The target is a DinB family protein from Ignavibacteriota.

Target sequence: MNIQSAIISFQSNIHVFQNLTSAYPEDFIKWKPSPDKWCLLEVINHLYDEERDDFRDRLKHILEGNTEWAPIHPSAWVIERKYIEKDFQESLNNFIYERKQSIDWLNTIDDSDLDKTVSHPKFGDFNARQMLVSWLAHDILHIRQILRLQYLYLESTIKPLTIDYAGGW

Starting minibinder: MYDPDNQGDDQIELISANIEKFTPEQQEQYKEHLEEIKDLKGLEKSVATEYFAWKVLGLEFDEVIMVLR

Predicted starting complex, target first:
């Protein structure tokens, strides 16, 4: 994965996240298939926090030659930061803004800089290109999560019809 | 990051594969943790397990995911 391919993917995913949220009613935003699952609003706020407090921050640290980044608590943050209580449009705008800042910053990086590796005393080696690929994969995993929410929401709203003819998730 | 729908299960898998590296007291506390969470799933299981790893094993989320793997 080179830096330009990554930037293209991150830019494309802005449109993916915007489109995934544009066609659904207000009651889908906080809808959960069961109480233990995430809703769309929680996923978007997770993306916002991980952009700032995980991937972009840690990639910057690796490129600067240090491992002095803050710990992350992704599951606990959902509850502690009260994602479910946030305004959706504001949350989406915040994530998109931070993604655009990430892209602007990535455009300042030479691809050869991504060969940088730092050694963390607890976690071992961190390579910048590996962090970038993990960041790209993180988007894909959460797009999958949102699509699953949409599938289950559709199923929940069409009863007594079923979606069995299309197959299961 | 892990799929949030399976994050608690992924953490449990990694901790279980490595629990023998911890003290006998921590191993016993882990058995108690597994009993406490046996009926939890999804986010509740993930949150409880993140706190257990942090407070009992001295492992932050990163350490569970990156060091125990």
């Amino acid at each position: 994965m080179n830096i330009q391919s990554a930037i293209i993917s991150f830019q494309s995913n802005i449109h993916v996240f915007q489109n995934l949220t544009s066609a659904y009613p207000e009651d889908f935003i906080k809808w959960k298939p069961s109480p233990d699952k995430w809703c769309l609003l929680e996923v978007i706020n997770h993306l916002y926090d991980e952009e700032r407090d995980d991937f972009r921050d840690r990639l910057k640290h690796i490129l600067e030659g240090n491992t002095e980044w803050a710990p992350i608590h992704p599951s606990a943050w959902v509850i502690e930061r009260k994602y479910i209580e946030k305004d959706f449009q504001e949350s989406l705008n915040n994530f998109i803004y931070e993604r655009k800042q990430s892209i602007d910053w990535l455009n300042t990086i030479d691809d050869s800089d991504l060969d940088k590796t730092v050694s963390h005393p607890k976690f071992g080696d961190f390579n910048a290109r590996q962090m970038l690929v993990s960041w790209l994969a993180h988007d894909i995993l959460h797009i999958r999560q949102i699509l699953r929410l949409q599938y289950l929401y559709l199923e929940s709203t069409i009863k007594p019809l079923t979606i069995d003819y299309a197959g299961g998730w | 990051m892990y799929d949030p729908d399976n994050q608690g299960d992924d953490q449990i898998e990694l901790i279980s594969a490595n629990i023998e590296k911890f003290t006998p007291e921590q191993q016993e506390q882990y058995k108690e943790h597994l009993e406490e969470i046996k009926d939890l799933k999804g986010l509740e299981k993930s949150v409880a397990t993140e706190y257990f790893a942090w407070k009992v094993l001295g492992l932050e989320f990163d350490e569970v995911i990156m060091v125990l793997r």

All structures and effects below are computed predictions, with no laboratory measurement behind them.

## Candidate 1

The binder edits D3→G and L43→W are predicted to be strongly deleterious. In the parent sequence, loop residue D3 only grazes target R144, whereas L43, in helix 3, packs against target W38, S75, V78 and I79 and shares a backbone hydrogen bond with D36. The candidate has no reliable pose. Tryptophan may overfill the leucine's site, though the glycine could also contribute.

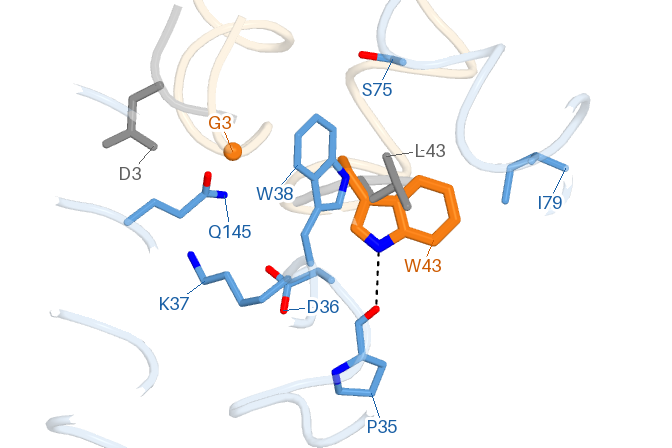
L43→W and D3→G near target D36, W38 and I79, with old side chains gray, new ones orange and target residues blue. These views use one predicted model apiece and draw its polar contacts as dashes; the description keeps to bonds found in a majority of the models.

## Candidate 2

D5→N with L43→P is predicted to be strongly deleterious. Loop residue D5 originally touches target K37 and forms a salt bridge with R148, which needs a charge that asparagine lacks. Proline has no backbone NH and could disturb the pairing with target D36. With no dependable pose, both explanations remain conjecture.

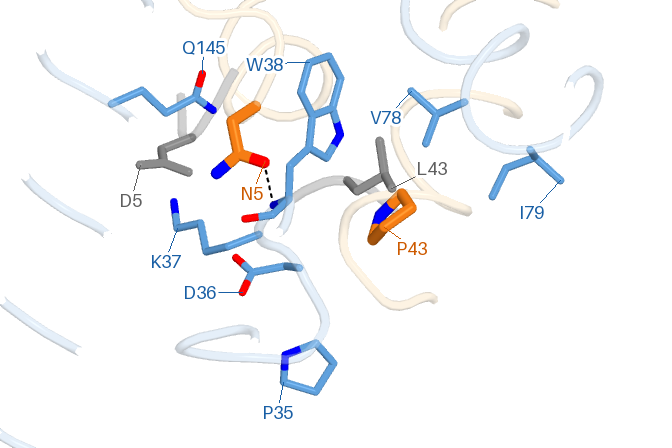
L43→P and D5→N near target D36, K37 and W38.

## Candidate 3

For D3→P and D62→E, the predicted effect is deleterious. D62, in helix 4, pairs with target R58 and rests against F123. Glutamate keeps the charge but reaches farther, while proline stiffens the loop at position 3. The model cannot place this binder with confidence, leaving the cause unresolved.

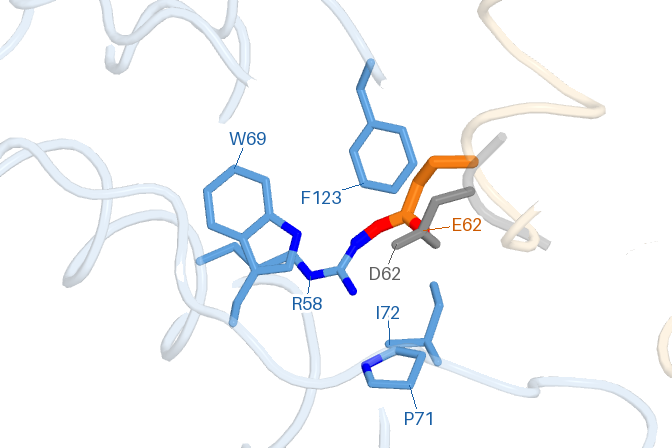
D62→E near target R58, I72 and F123.

## Candidate 4

Combining F61→L and M66→R in helix 4 is predicted to be strongly deleterious. F61 normally lies against target I72 and P74, and M66 against F126. No credible pose emerges, but losing a ring and bringing a charge to a nonpolar surface could each be costly.

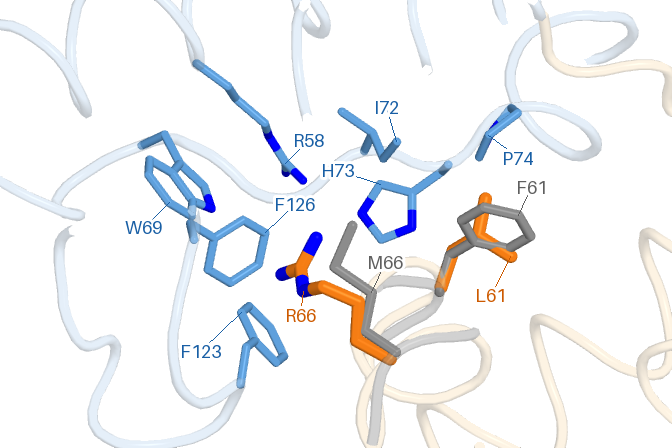
F61→L and M66→R, laid onto the earlier pose, near target I72, P74 and F126.

## Candidate 5

D62→Q with E63→W is predicted to be neutral, and the parent sequence stays. Salt bridges to target R58 and K122 give way to packing: Q62 against I72, and W63 against W69, F123 and F126. Binder E60 takes over the bridge to R58. This substitute and the new aromatic contacts may offset the losses.

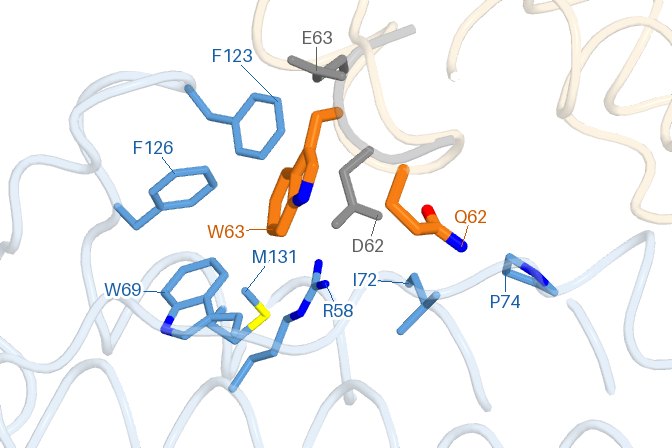
D62→Q and E63→W near target R58, W69, F123 and F126.

## Candidate 6

P4→F and Y51→R together are predicted to be beneficial, and both enter the parent sequence. In the N-terminal loop, F4 meets target H142 and Q145 as proline did, but offers a broader face. In helix 3, R51 replaces tyrosine's hydrogen bond to target E80 with a salt bridge, giving up contact with A76. Either better packing or charge pairing could account for the gain.

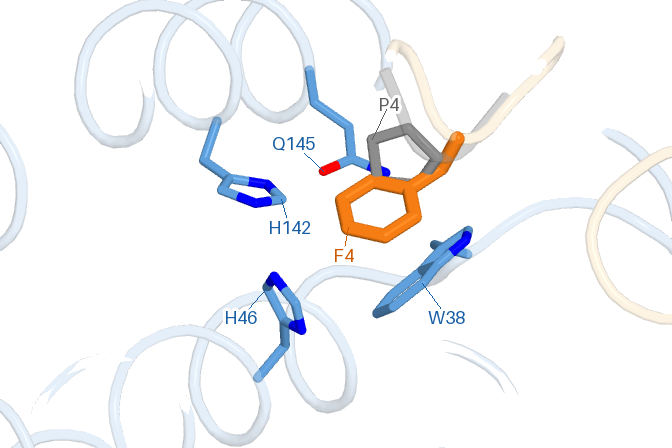
P4→F near target H142 and Q145.

## Candidate 7

The pair E60→S and M66→L is predicted to be beneficial and is carried forward. Loop residue S60 keeps contact with target P71 but gives up glutamate's contacts with F123 and K122. L66 packs against target F123 instead of F126. Binder F61 gains a backbone hydrogen bond to target I72, and V47 and E50 add packing, suggesting a closer fit that cannot be assigned to one edit.

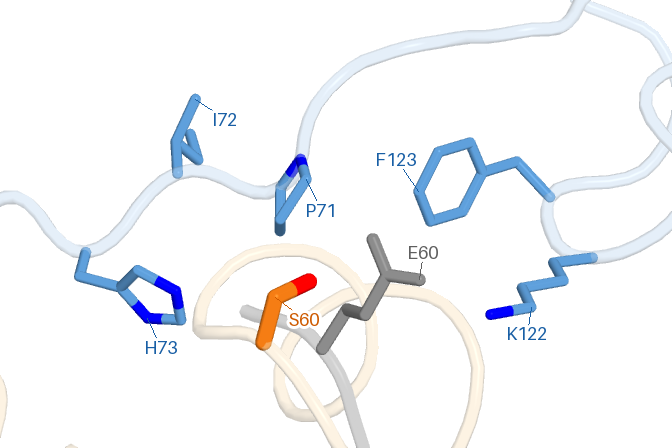
E60→S near target P71, I72 and K122.

## Candidate 8

A strongly deleterious effect is predicted for F4→Q with S60→R. F4 in the parent sequence spans target H138, L141, H142 and Q145, whereas glutamine only brushes L141. R60 still meets target P71 but brings a positive charge close to K122. Lost packing and repulsion are both plausible causes.

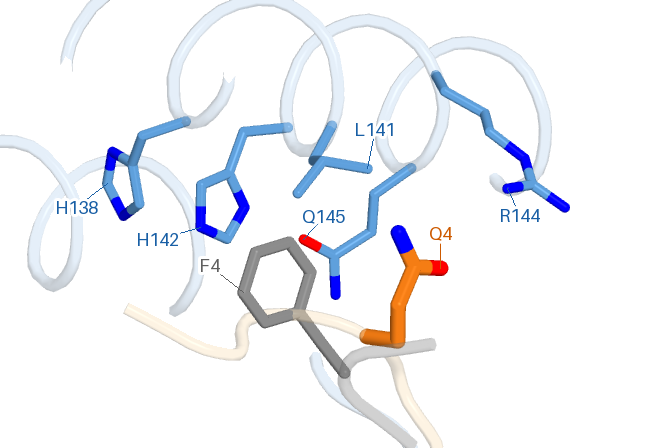
F4→Q near target H138, L141, H142 and Q145.

## Candidate 9

V47→I with S60→Q is predicted to be deleterious. In helix 3, isoleucine meets the same target residues as valine: S75, A76 and I79. Q60 adds hydrogen bonds to target R58 and the I72 backbone, but binder F61 loses its own backbone bond to I72. The new bonds may come at the expense of a better arrangement.

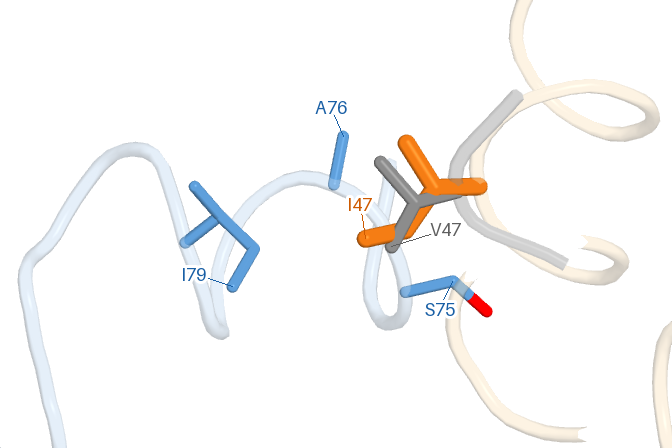
V47→I near target S75, A76 and I79.

## Candidate 10

K41→R and G42→A, in the loop before helix 3, are predicted to be strongly deleterious. K41 lies against target D36, which G42 scarcely reaches. The candidate yields no trustworthy pose, so contacts cannot explain the result, although the loop may need a backbone shape that favors glycine.

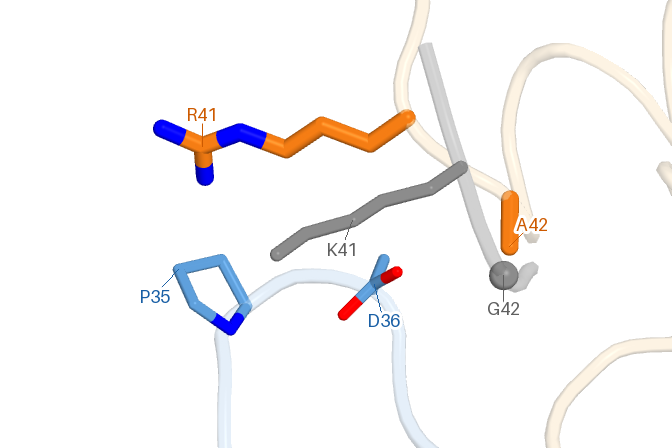
K41→R and G42→A near target P35 and D36.

## Candidate 11

For F61→Y with L66→W, the prediction is beneficial, and the parent sequence takes both. Y61 keeps the backbone bond to target I72 and the packing on P74, though it no longer packs against I72. W66 extends leucine's contact with target F123 to F126 and Q130, and binder G58 gains a backbone hydrogen bond to target K122. The broad indole plausibly suits this aromatic patch, but its share of the gain is not isolated.

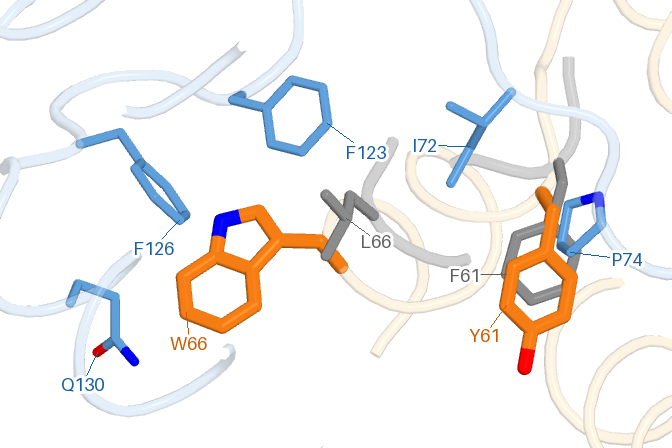
F61→Y and L66→W near target P74, F123, F126 and Q130.

## Candidate 12

V47→T with W66→Y is predicted to be strongly deleterious. T47 stays against target A76 and swaps packing on S75 for a hydrogen bond to its backbone. Y66 holds target F123 and F126 but misses Q130. Both edits shed nonpolar surface, which the new bond apparently cannot make up for.

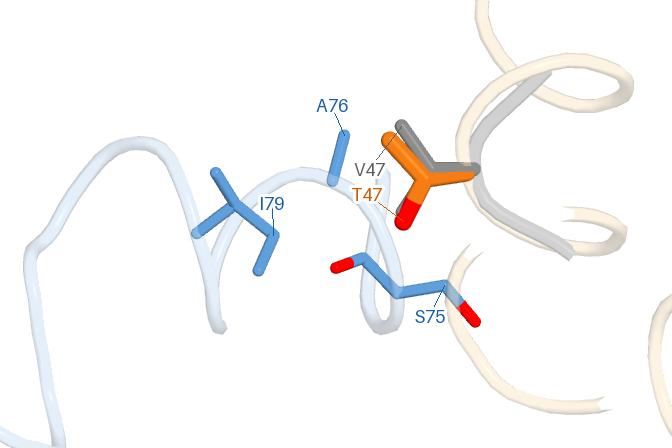
V47→T near target S75, A76 and I79.

## Candidate 13

The edits E50→R and L59→Q are predicted to be strongly deleterious. E50, in helix 3, packs along target H73, P74 and S75 and hydrogen-bonds to the backbone of S75 and A76. Loop residue L59 hardly contacts target K122. No convincing pose results. A carboxylate can accept bonds from the exposed NH groups at the start of a helix and arginine cannot, making E50→R the likelier cause.

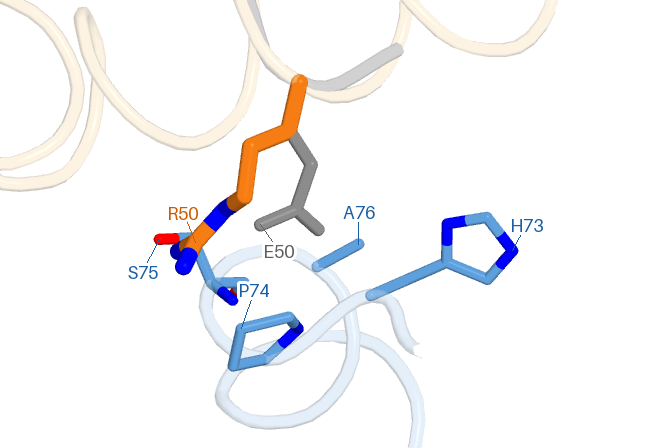
E50→R, laid onto the earlier pose, near target H73, S75 and A76.

## Candidate 14

Q7→F combined with Y61→D is predicted to be strongly deleterious. In helix 1, F7 forfeits glutamine's hydrogen bond to target S75 and finds no lasting partner. D61 retains tyrosine's contacts with target I72 and P74, but a small charged group probably covers proline less well than a ring. Binder R51 also loses its bridge to target E80.

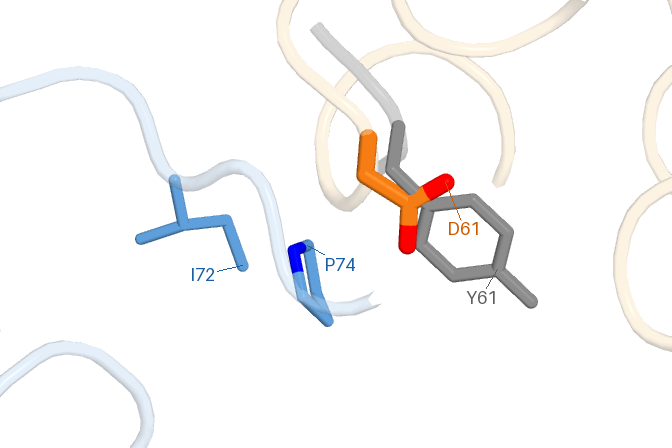
Y61→D near target I72 and P74.

## Candidate 15

With F4→M and S46→V, the predicted effect is strongly deleterious. Phenylalanine's packing on target L141, H142 and Q145 shrinks to a glancing contact with Q145. In helix 3, V46 presses on target S75, which serine only skims, while binder L43 loses that contact. Valine may displace its neighbor, compounding the loss of the ring.

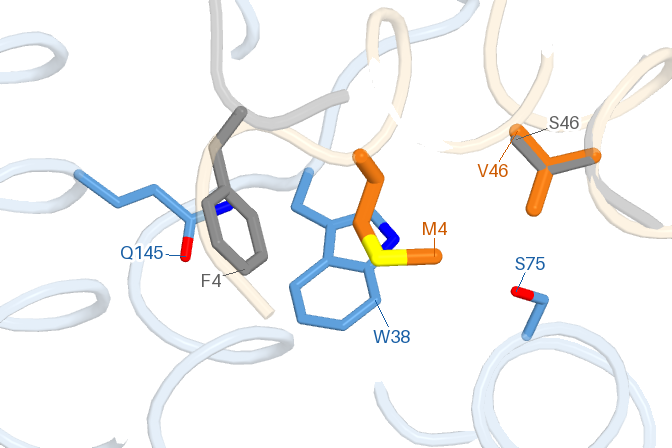
F4→M and S46→V near target S75 and Q145, with the old binder laid onto the new pose.

## Candidate 16

Pairing F4→M with W66→M is predicted to be deleterious. Here M4 reaches target L141 and H142 but not Q145, and M66 keeps F123 but loses F126 and Q130. Flexible methionine seems to cover less than the ring it replaces at either site.

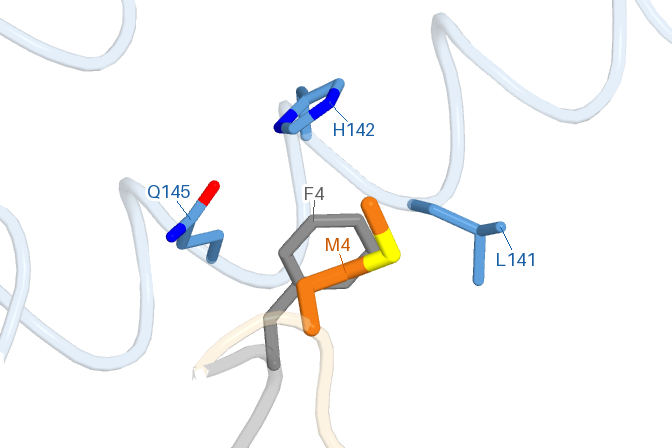
F4→M near target L141, H142 and Q145.

## Candidate 17

D62→L and E63→Q are predicted to be strongly deleterious. Both salt bridges, to target R58 and K122, disappear. L62 packs against target W69, I72 and F126, Q63 keeps only F123, and binder W66 loses F123. Candidate 5 tolerates the removal of both charges, perhaps because it has W63 and an E60 able to pair with target R58.

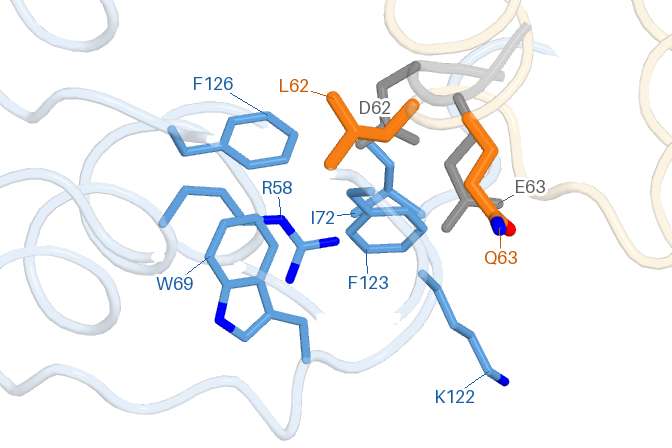
D62→L and E63→Q near target R58, W69, K122 and F123.

## Candidate 18

V47→E with E63→D is predicted to be deleterious. E47 trades target A76 for I79 while staying on S75, putting a charge beside nonpolar surface. The shorter D63 preserves the bridge to target K122 but no longer packs against K122 or F123. Either edit could be responsible.

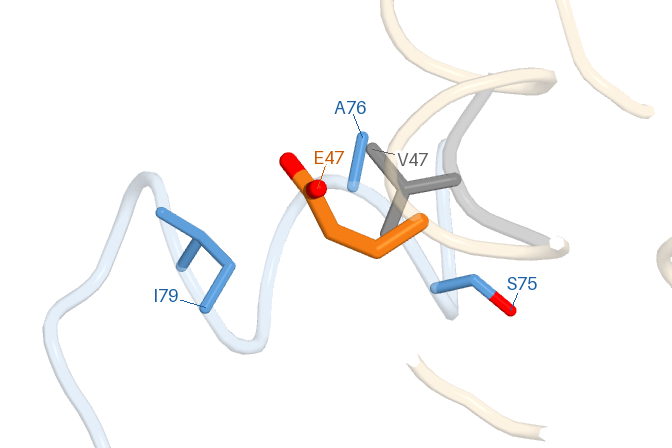
V47→E near target S75, A76 and I79.

## Outcome and design preferences

The best design is candidate 11, which carries P4→F, Y51→R, E60→S, F61→Y and M66→W. It has a confidently modelled interface and a large predicted advantage over the start.

Final sequence: MYDFDNQGDDQIELISANIEKFTPEQQEQYKEHLEEIKDLKGLEKSVATERFAWKVLGLSYDEVIWVLR

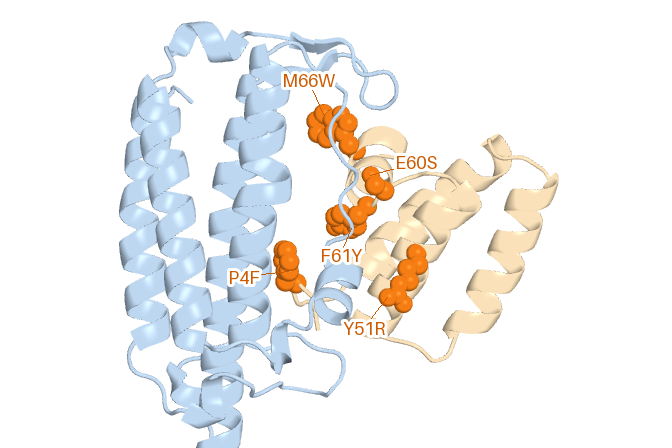
The whole final complex, with the target pale blue, the binder pale orange and side chains that differ from the start as orange spheres.

Because edits come in pairs, preferences at single positions are inferences. The predictions favor aromatic binder residues at three sites: F4 against target L141, H142 and Q145, Y61 against P74, and W66 across F123, F126 and Q130. Along helix 3, they favor nonpolar L43 and V47 near target S75, E50 bonding to the backbone of S75 and A76, and positive R51 opposite E80. Acidic D62 and E63 suit target R58 and K122, although a neutral alternative exists. A small serine is favored at binder position 60, and Q7 supplies a hydrogen bond to target S75.

The predictions argue against replacing the favored rings with smaller or polar side chains, reversing the charge at position 50, or putting a positive charge near target K122. They also discourage altering binder K41, G42, L43 or V47, where every candidate with an edit fares worse, even when the substitution looks conservative.